Swapping residues in an antibody Fv against thioredoxin

The starting design is an antibody Fv that sits against a helix and nearby loops of thioredoxin from Bacillales. All structures and binding effects here are computed, not measured.

Target: METWTREQWETVMHDSSKALFYLYTPICGTCMVASKMMEVIHAMRKSIPMGKADLNYIEDLAVDYQIESVPCLLIAEDGVIKEKIYAFQSVPHLLEKIG

Starting design: VH: QVQLQESGAELVRPGASVKLSCKASGYTFTRHTMNWVKQRPGQGLEWIGNILIVIDFVNYNQKFKDKATLTVDKSSNTAYIQLSSPTSEDSAVYYCTRQDGKIYYWGQGTTLTVSA VL: DIQLTQSPALMSASPGEKVTMTCSASSSVSYSYWYQQKPRSSPKPWIYLTNKLESGVPARFSGSGSGTSYSLTISSMEAEDAATYYCQQQSSDPPTFGGGTKLELK

In silico complex, binder last:
Amino acid sequence: METWTREQWETVMHDSSKALFYLYTPICGTCMVASKMMEVIHAMRKSIPMGKADLNYIEDLAVDYQIESVPCLLIAEDGVIKEKIYAFQSVPHLLEKIG
Amino acid sequence: QVQLQESGAELVRPGASVKLSCKASGYTFTRHTMNWVKQRPGQGLEWIGNILIVIDFVNYNQKFKDKATLTVDKSSNTAYIQLSSPTSEDSAVYYCTRQDGKIYYWGQGTTLTVSA
Amino acid sequence: DIQLTQSPALMSASPGEKVTMTCSASSSVSYSYWYQQKPRSSPKPWIYLTNKLESGVPARFSGSGSGTSYSLTISSMEAEDAATYYCQQQSSDPPTFGGGTKLELK
């Protein structure tokens, strides 16, 4: 899964019918499990553009998007954020949310 | 000024692969998605696919996945569509479109004629 | 794929008449997008996000709708409005277009 800048994410979000952005930090304990789940989802949903970013390098996005914690999965549909998921739970749960 | 300059009209025989081009100018090529759209009389407009150039991500309409190949050359700000094994059903006007959010800005179109 | 059905396929209007054309989707979509195309010309963006006019589009145009039913309205027909109008959806891949409504000056 590729790392995106904020500009890349916002272009992809606005141009796509669906897009995913996974936000993490290196010192986040639960982010290790979340990152593995996102790699599985990336392999299962190759038609959906998805990227990731270390939130430390895009802190203005955290403020502007009101990101409360990491790990966080942003699900955008039709150019708008439809969901912010903090409790990943399981791959089946995430797939149900992604569609 | 923003321009999409598409290649000139093409007349090809069935089976002779063809590559159409769309040269962009007046904007940052990599910041805008490029779409390709087919127009035939009576068939309307059909979306073929796009390239999210910003991340090098290509999407295809399933109908065209085995027909069309979309590429870009970032050094020349040019997008390409290659049509494999053309038939008379591929005779159409082909548009490239620059995407700005959800809005399409269209080139002048390229007429492709596939002779019998 | 979401099918968009435009009605009528062909219509005429005299200058000053109100014009309404419709775009019906086979399943719910979030927004409609409209393009105007004149003969031997490429389509031009006209209405986006259902009801927002592209820059340079005359204020006599409006868009409305939701769910499966969308429309484009011209409050008072002018000669320059004679064209083919296409609706589009981008809520479900692939993006799809309607078959078009050809508007002629009577």
């Amino acid at each position: 899964m590729e790392t995106w800048t904020r500009e890349q994410w916002e272009t992809v979000m606005h141009d796509s019918s669906k897009a995913l952005f996974y936000l993490y930090t290196p010192i986040c304990g639960t982010c290790m499990v979340a990152s593995k789940m996102m790699e599985v989802i990336h392999a299962m949903r190759k038609s959906i553009p998805m990227g990731k970013a270390d939130l430390n390098y895009i802190e203005d996005l955290a403020v502007d998007y009101q990101i409360e914690s990491v790990p966080c999965l942003l699900i955008a549909e039709d150019g708008v954020i439809k969901e912010k998921i903090y409790a990943f739970q399981s791959v089946p749960h995430l797939l149900e949310k992604i569609g | 000024q923003v321009q999409l300059q598409e290649s000139g009209a093409e007349l090809v025989r069935p089976g002779a692969s063809v590559k159409l081009s769309c040269k962009a100018s007046g904007y940052t090529f990599t910041r805008h998605t490029m779409n390709w759209v087919k127009q035939r009389p009576g068939q309307g407009l059909e979306w073929i696919g796009n390239i999210l150039i910003v991340i090098d991500f290509v999407n295809y309409n399933q109908k065209f996945k085995d027909k069309a190949t979309l590429t870009v050359d970032k050094s020349s700000n040019t997008a390409y569509i290659q049509l494999s094994s053309p038939t008379s059903e591929d005779s159409a006007v082909y548009y490239c479109t620059r995407q700005d959010g959800k809005i399409y800005y269209w080139g002048q179109g390229t007429t492709l004629t596939v002779s019998a | 794929d979401i099918q968009l059905t435009q009605s009528p396929a062909l219509m005429s209007a005299s200058p000053g008449e109100k014009v309404t054309m419709t775009c019906s989707a086979s399943s719910s979509v979030s927004y409609s997008y409209w393009y105007q195309q004149k003969p031997r010309s490429s389509p031009k963006p006209w209405i986006y996000l259902t009801n927002k006019l592209e820059s340079g589009v005359p204020a006599r145009f409006s868009g409305s709708g939701s769910g499966t039913s969308y429309s484009l309205t011209i409050s008072s027909m002018e000669a320059e409005d004679a064209a083919t109008y296409y609706c589009q959806q981008q809520s479900s891949d692939p993006p799809t277009f309607g078959g078009g409504t050809k508007l002629e000056l009577k």

Numbering is sequential along each chain, and binder residues are marked VH or VL. In CDR-H2, VH Leu52, Val54, Ile55 and Phe57 cover a largely nonpolar patch around the target's Trp4, Val12 and Pro49. Elsewhere the contact is mostly polar. VH Arg31 forms a salt bridge with target Glu7, VH Thr33 and Gln99 hydrogen-bond to target Asp15, and VH Lys102 bonds to the backbone of target Ser16. VL Ser30 and Asp93 bond to the target's Asp78 and Ser17, respectively.

1. Q: Does VL S30N make this binder stickier to the target? A: No, it is predicted to be about equally sticky. Asparagine in CDR-L1 hydrogen-bonds to target Asp78 just as serine does, so either small donor seems to serve. VH Thr33 adds a backbone hydrogen bond with target Asp15, to no clear benefit, and the starting design remains the running best.

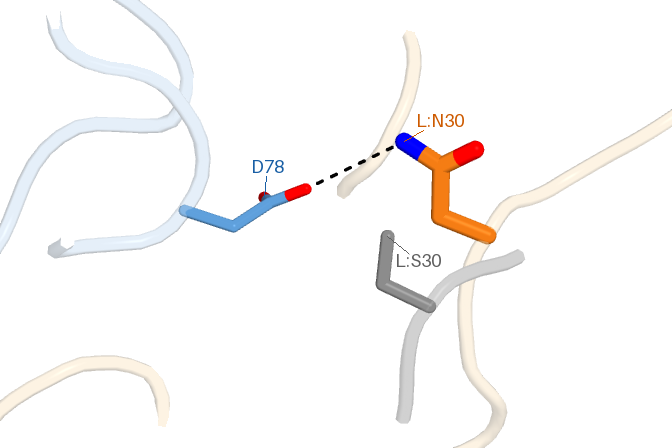
VL S30N beside target Asp78, with the old side chain gray, the new one orange and the target's residues blue. Dashes in these pictures mark polar contacts in a single prediction; only those that persist from model to model count as bonds in the text.

2. Q: Will the target be bound less tightly after VH I55V? A: No, more tightly, by prediction. Valine is one carbon smaller than isoleucine and nestles against the same target residues, Trp4, Gln8 and Val12. The unchanged contacts do not explain the gain, though a shorter branched side chain may fit more comfortably. This mutant becomes the running best.

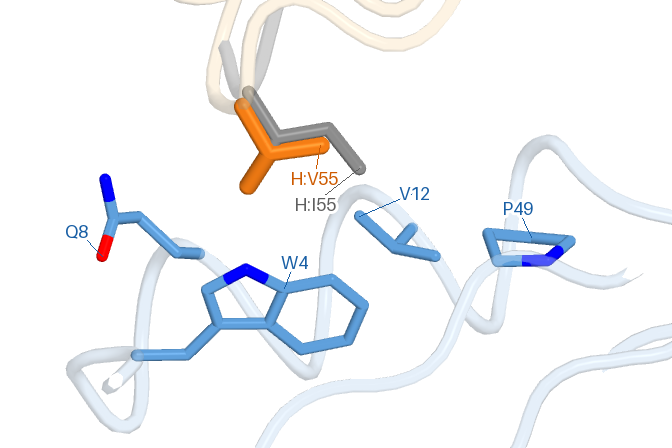
VH I55V with target Trp4, Gln8, Val12 and Pro49.

3. Q: Does VH K102H undermine what the running best already does well against the target? A: No, it is expected to keep pace. Lysine in CDR-H3 bonds to the backbone of target Ser16 and leans on Asp78, whereas histidine only grazes the target's His14, Asp78 and Gly79. A new backbone hydrogen bond from VH Gly101 to target Asp15 may offset the loss. Lysine stays.

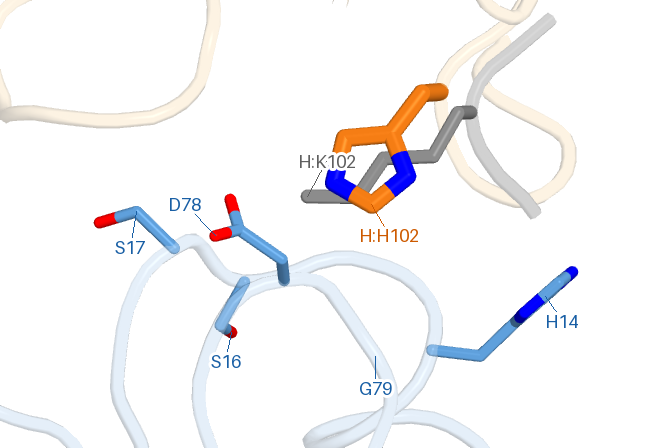
VH K102H among target His14, Ser16, Ser17, Asp78 and Gly79.

4. Q: Does VH L52D + F57L + G101R make the binder stickier? A: No, it is predicted to be far less sticky. In the running best, VH Leu52 touches target Val12 and Pro49, VH Phe57 covers target Ser47, Ile48 and Pro49, and VH Gly101 skims target His14 and Asp15. The mutant cannot be placed reliably, so its contacts are unknown. A charge on the nonpolar patch, a lost ring and a bulky replacement for glycine could each contribute. None is kept.

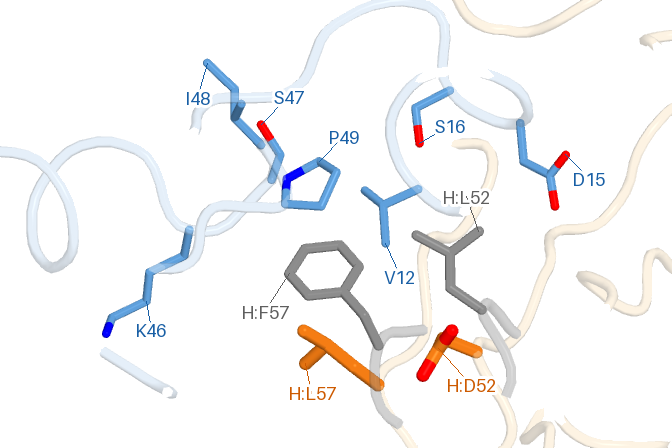
VH L52D + F57L, overlaid on the earlier pose, near target Val12, Asp15, Ser47, Ile48 and Pro49.

5. Q: Will the target be bound less tightly after VH F57H + VH K102Y + VL S91K? A: Yes, less tightly in the model. VH His57 bonds to the backbone of target Ser47 and still meets Pro49, but gives up Ile48. VH Tyr102 loses the bond to target Ser16 and merely brushes Asp78, while VL Lys91 stays as peripheral as serine. New hydrogen bonds with the target's His14 and Asp15 do not rescue the mutant. No single swap can be blamed, and all are dropped.

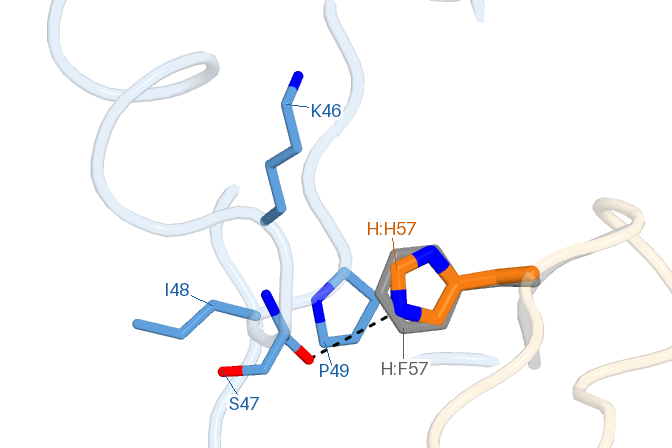
VH F57H beside target Lys46, Ser47, Ile48 and Pro49.

6. Q: Does VH V55P undermine what the running best does well? A: Yes, and the predicted loss is large. Valine rests against target Trp4, Gln8 and Val12, but with proline no dependable binding position emerges. Proline restricts the backbone and has no amide hydrogen, so it probably distorts CDR-H2 in a way that valine and isoleucine do not. Valine stays.

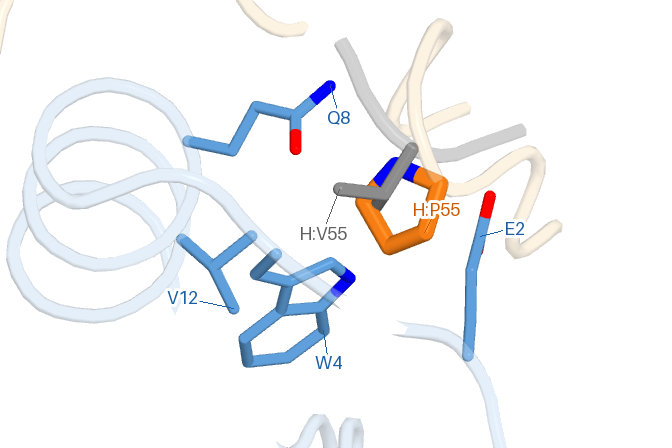
VH V55P with target Glu2, Trp4, Gln8 and Val12.

7. Q: Does VL S91V make the binder stickier? A: No, it is computed to be less sticky. Serine in CDR-L3 lies just within reach of target Ser17 and Asp78, and valine presses against Asp78. A nonpolar group beside a carboxylate may displace water without supplying a hydrogen bond in return. The swap is dropped.

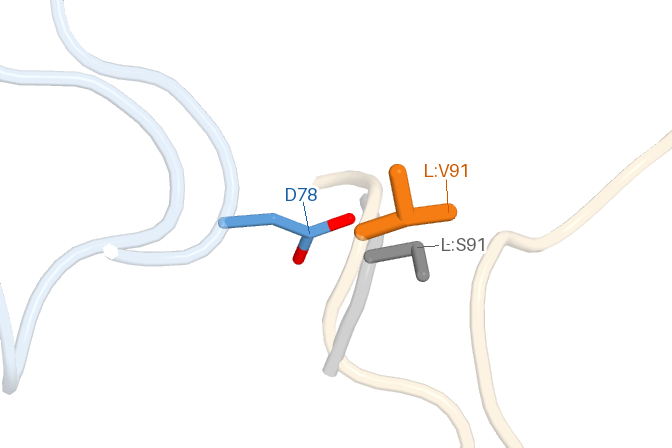
VL S91V next to target Asp78.

8. Q: Will the target be bound less tightly after VH V54Q + VH V55F + VL S91T? A: Yes, the prediction is far less tightly. VH Val54 normally lies against target Gln8 and Thr11, with a backbone hydrogen bond to Gln8, and VH Val55 sits by target Trp4 and Val12. Larger side chains may crowd this helix face, but the mutant's placement is too uncertain to tell, and a cost from VL Thr91 cannot be excluded. The running best stands.

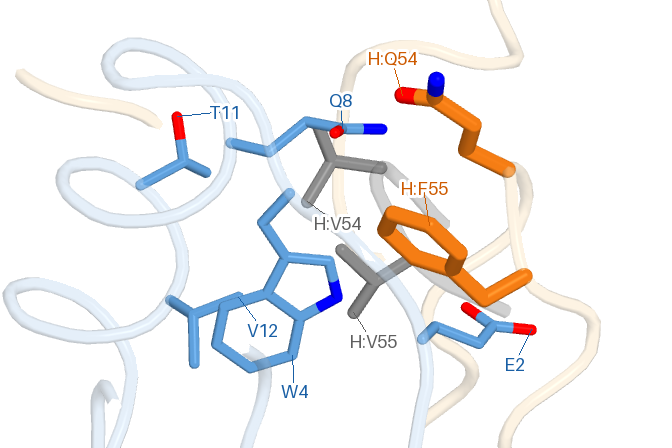
VH V54Q + V55F, superposed on the earlier pose, with target Trp4, Gln8, Thr11 and Val12.

9. Q: Does VL Q90M undermine the running best's hold on the target? A: No, it keeps pace in the prediction. Glutamine and methionine are similar in size, and both have only glancing contact with target Ser17 and Asp78, so polarity seems to matter little here. VH Gly101 gains a backbone hydrogen bond to target Asp15, but the swap is not carried forward.

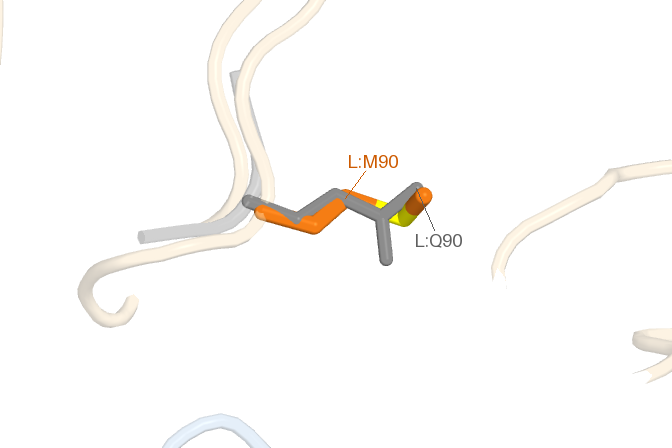
VL Q90M, with no target residue close enough to draw.

10. Q: Does VL S91W make the binder stickier? A: No, the model makes it less sticky. Where serine has only faint contact, tryptophan lies against target Asp78, and VH Lys102 gains a salt bridge with that same aspartate. As with valine, a larger, more hydrophobic side chain seems ill suited to this acidic spot, even with an ion pair nearby. Serine stays.

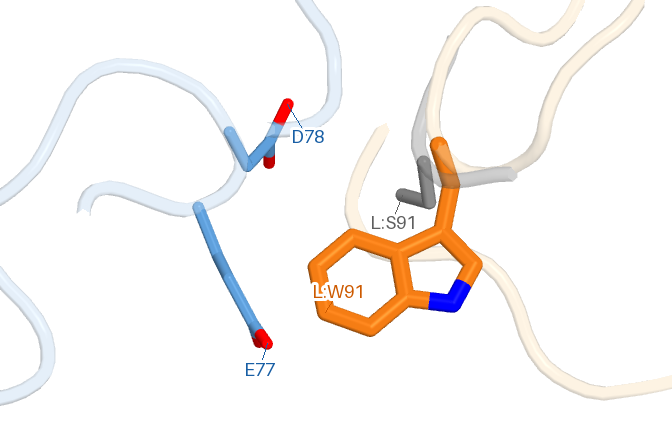
VL S91W near target Glu77 and Asp78.

11. Q: Will the target be bound less tightly after VH V54L + VH F57I + VL D93N? A: Yes, much less tightly, as modelled. VH Leu54 keeps valine's contacts and also reaches target Glu7, but VH Ile57 retains only target Pro49, and VL Asn93 loses the bond to target Ser17. The bonds from VH Lys102 to target Ser16 and from VL Ser30 to target Asp78 also go. These losses apparently outweigh new bonds with the target's His14 and Asp15, though the swaps' shares cannot be separated. All are dropped.

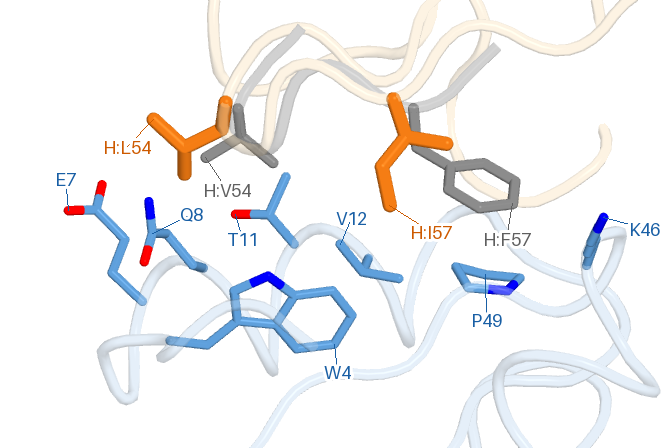
VH V54L + F57I with target Glu7, Gln8, Thr11, Lys46 and Pro49.

12. Q: Does VH Q99R + VL S91T + VL D93T undermine what the running best does well? A: Yes, severely, according to the prediction. The swaps replace VH Gln99, which bonds to the backbone of target Asp15, VL Asp93, which bonds to target Ser17, and the small VL Ser91. Arginine might seem a natural partner for aspartate, yet the mutant settles into no trustworthy arrangement. Disrupted polar anchors are a plausible cause, with no one swap isolated. The running best is unchanged.

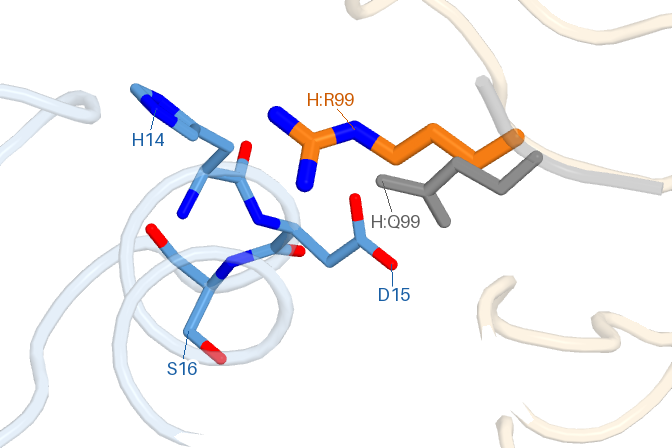
VH Q99R, laid over the earlier pose, beside target His14, Asp15 and Ser16.

13. Q: Does VL Q90G make the binder stickier? A: Yes, it is predicted to be stickier. Like glutamine, glycine hardly reaches target Ser17 and Asp78. The visible change is in CDR-H3, where VH Asp100 now hydrogen-bonds to target His14 and the VH Gly101 backbone bonds to His14 and Asp15. Removing a side chain may let the loops settle closer, although similar bonds also appear in weaker mutants. This becomes the running best.

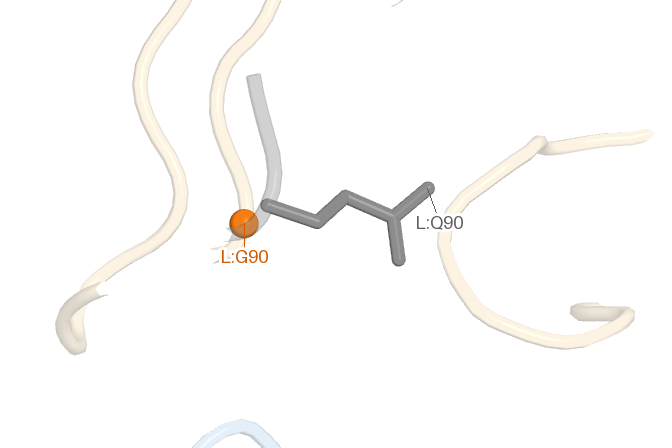
VL Q90G, with no target residue near enough to show.

14. Q: Will the target be bound less tightly after VH K102P? A: Yes, weaker binding is expected. In the running best, lysine now bonds to the backbone of target Asp15 and rests on Ser16, while proline makes no lasting contact. Since histidine was tolerated earlier with little contact, proline's constraint on the loop may matter as much as the lost side chain. Lysine stays.

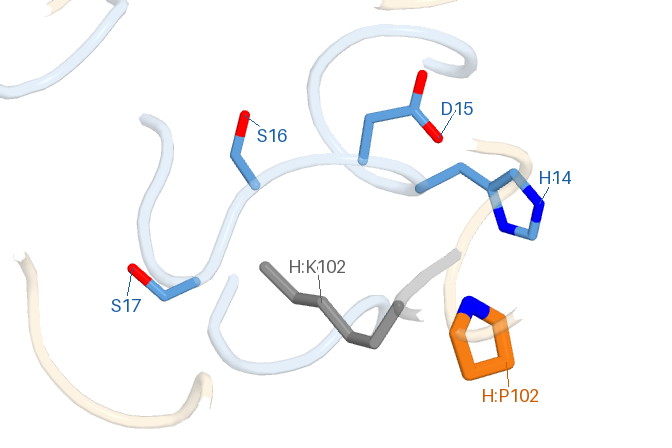
VH K102P near target His14, Asp15, Ser16 and Ser17.

15. Q: Does VH V58I + VH Y104L + VL P95L undermine what the running best does well? A: No, it is predicted to build on it. None of these positions holds steady contact with the target before or after. However, VH Lys102 and the backbone of VL Gly90 both gain hydrogen bonds to target Ser17. The effect is presumably indirect, through loop shape or chain pairing, and cannot be credited to one swap. All three are kept.

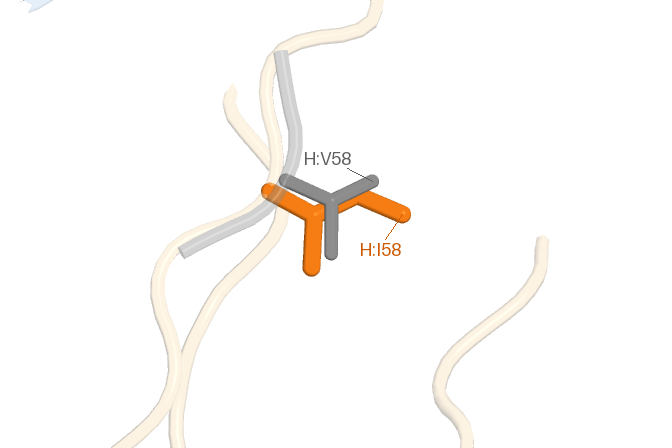
VH V58I, with no target residue within drawing range.

The best design overall carries VH I55V + V58I + Y104L and VL Q90G + P95L. It is predicted to bind far better than the start, with a confidently modelled interface.

Final design: VH: QVQLQESGAELVRPGASVKLSCKASGYTFTRHTMNWVKQRPGQGLEWIGNILIVVDFINYNQKFKDKATLTVDKSSNTAYIQLSSPTSEDSAVYYCTRQDGKILYWGQGTTLTVSA VL: DIQLTQSPALMSASPGEKVTMTCSASSSVSYSYWYQQKPRSSPKPWIYLTNKLESGVPARFSGSGSGTSYSLTISSMEAEDAATYYCQQGSSDPLTFGGGTKLELK

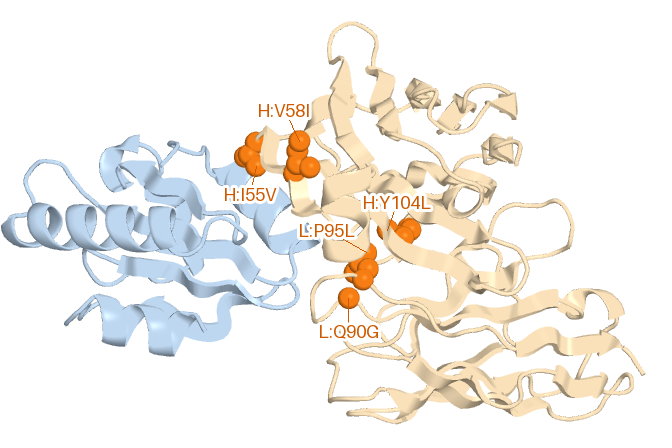
The whole final complex, with the target pale blue, the binder pale orange and side chains that differ from the start as orange spheres.

Against this target, the predictions favor a nonpolar CDR-H2: compact valines at VH 54 and 55 on the target's Trp4, Gln8, Thr11 and Val12, with VH Leu52 by target Pro49 and VH Phe57 across target Ser47 to Pro49. The evidence is firmest at VH 55, since the others change only in combination.

Around the target's His14 to Ser17, they favor hydrogen-bonding groups, supplied by VH Thr33, Gln99, Asp100, the Gly101 backbone and Lys102, together with VL Asp93 and the backbone of a glycine at VL 90. Target Asp78 suits small polar partners: serine or asparagine at VL 30, and serine at VL 91, which bonds to it in the final design. The predictions argue against proline at VH 55 or 102, against larger hydrophobic side chains at VL 91, and against replacing several contact residues at once.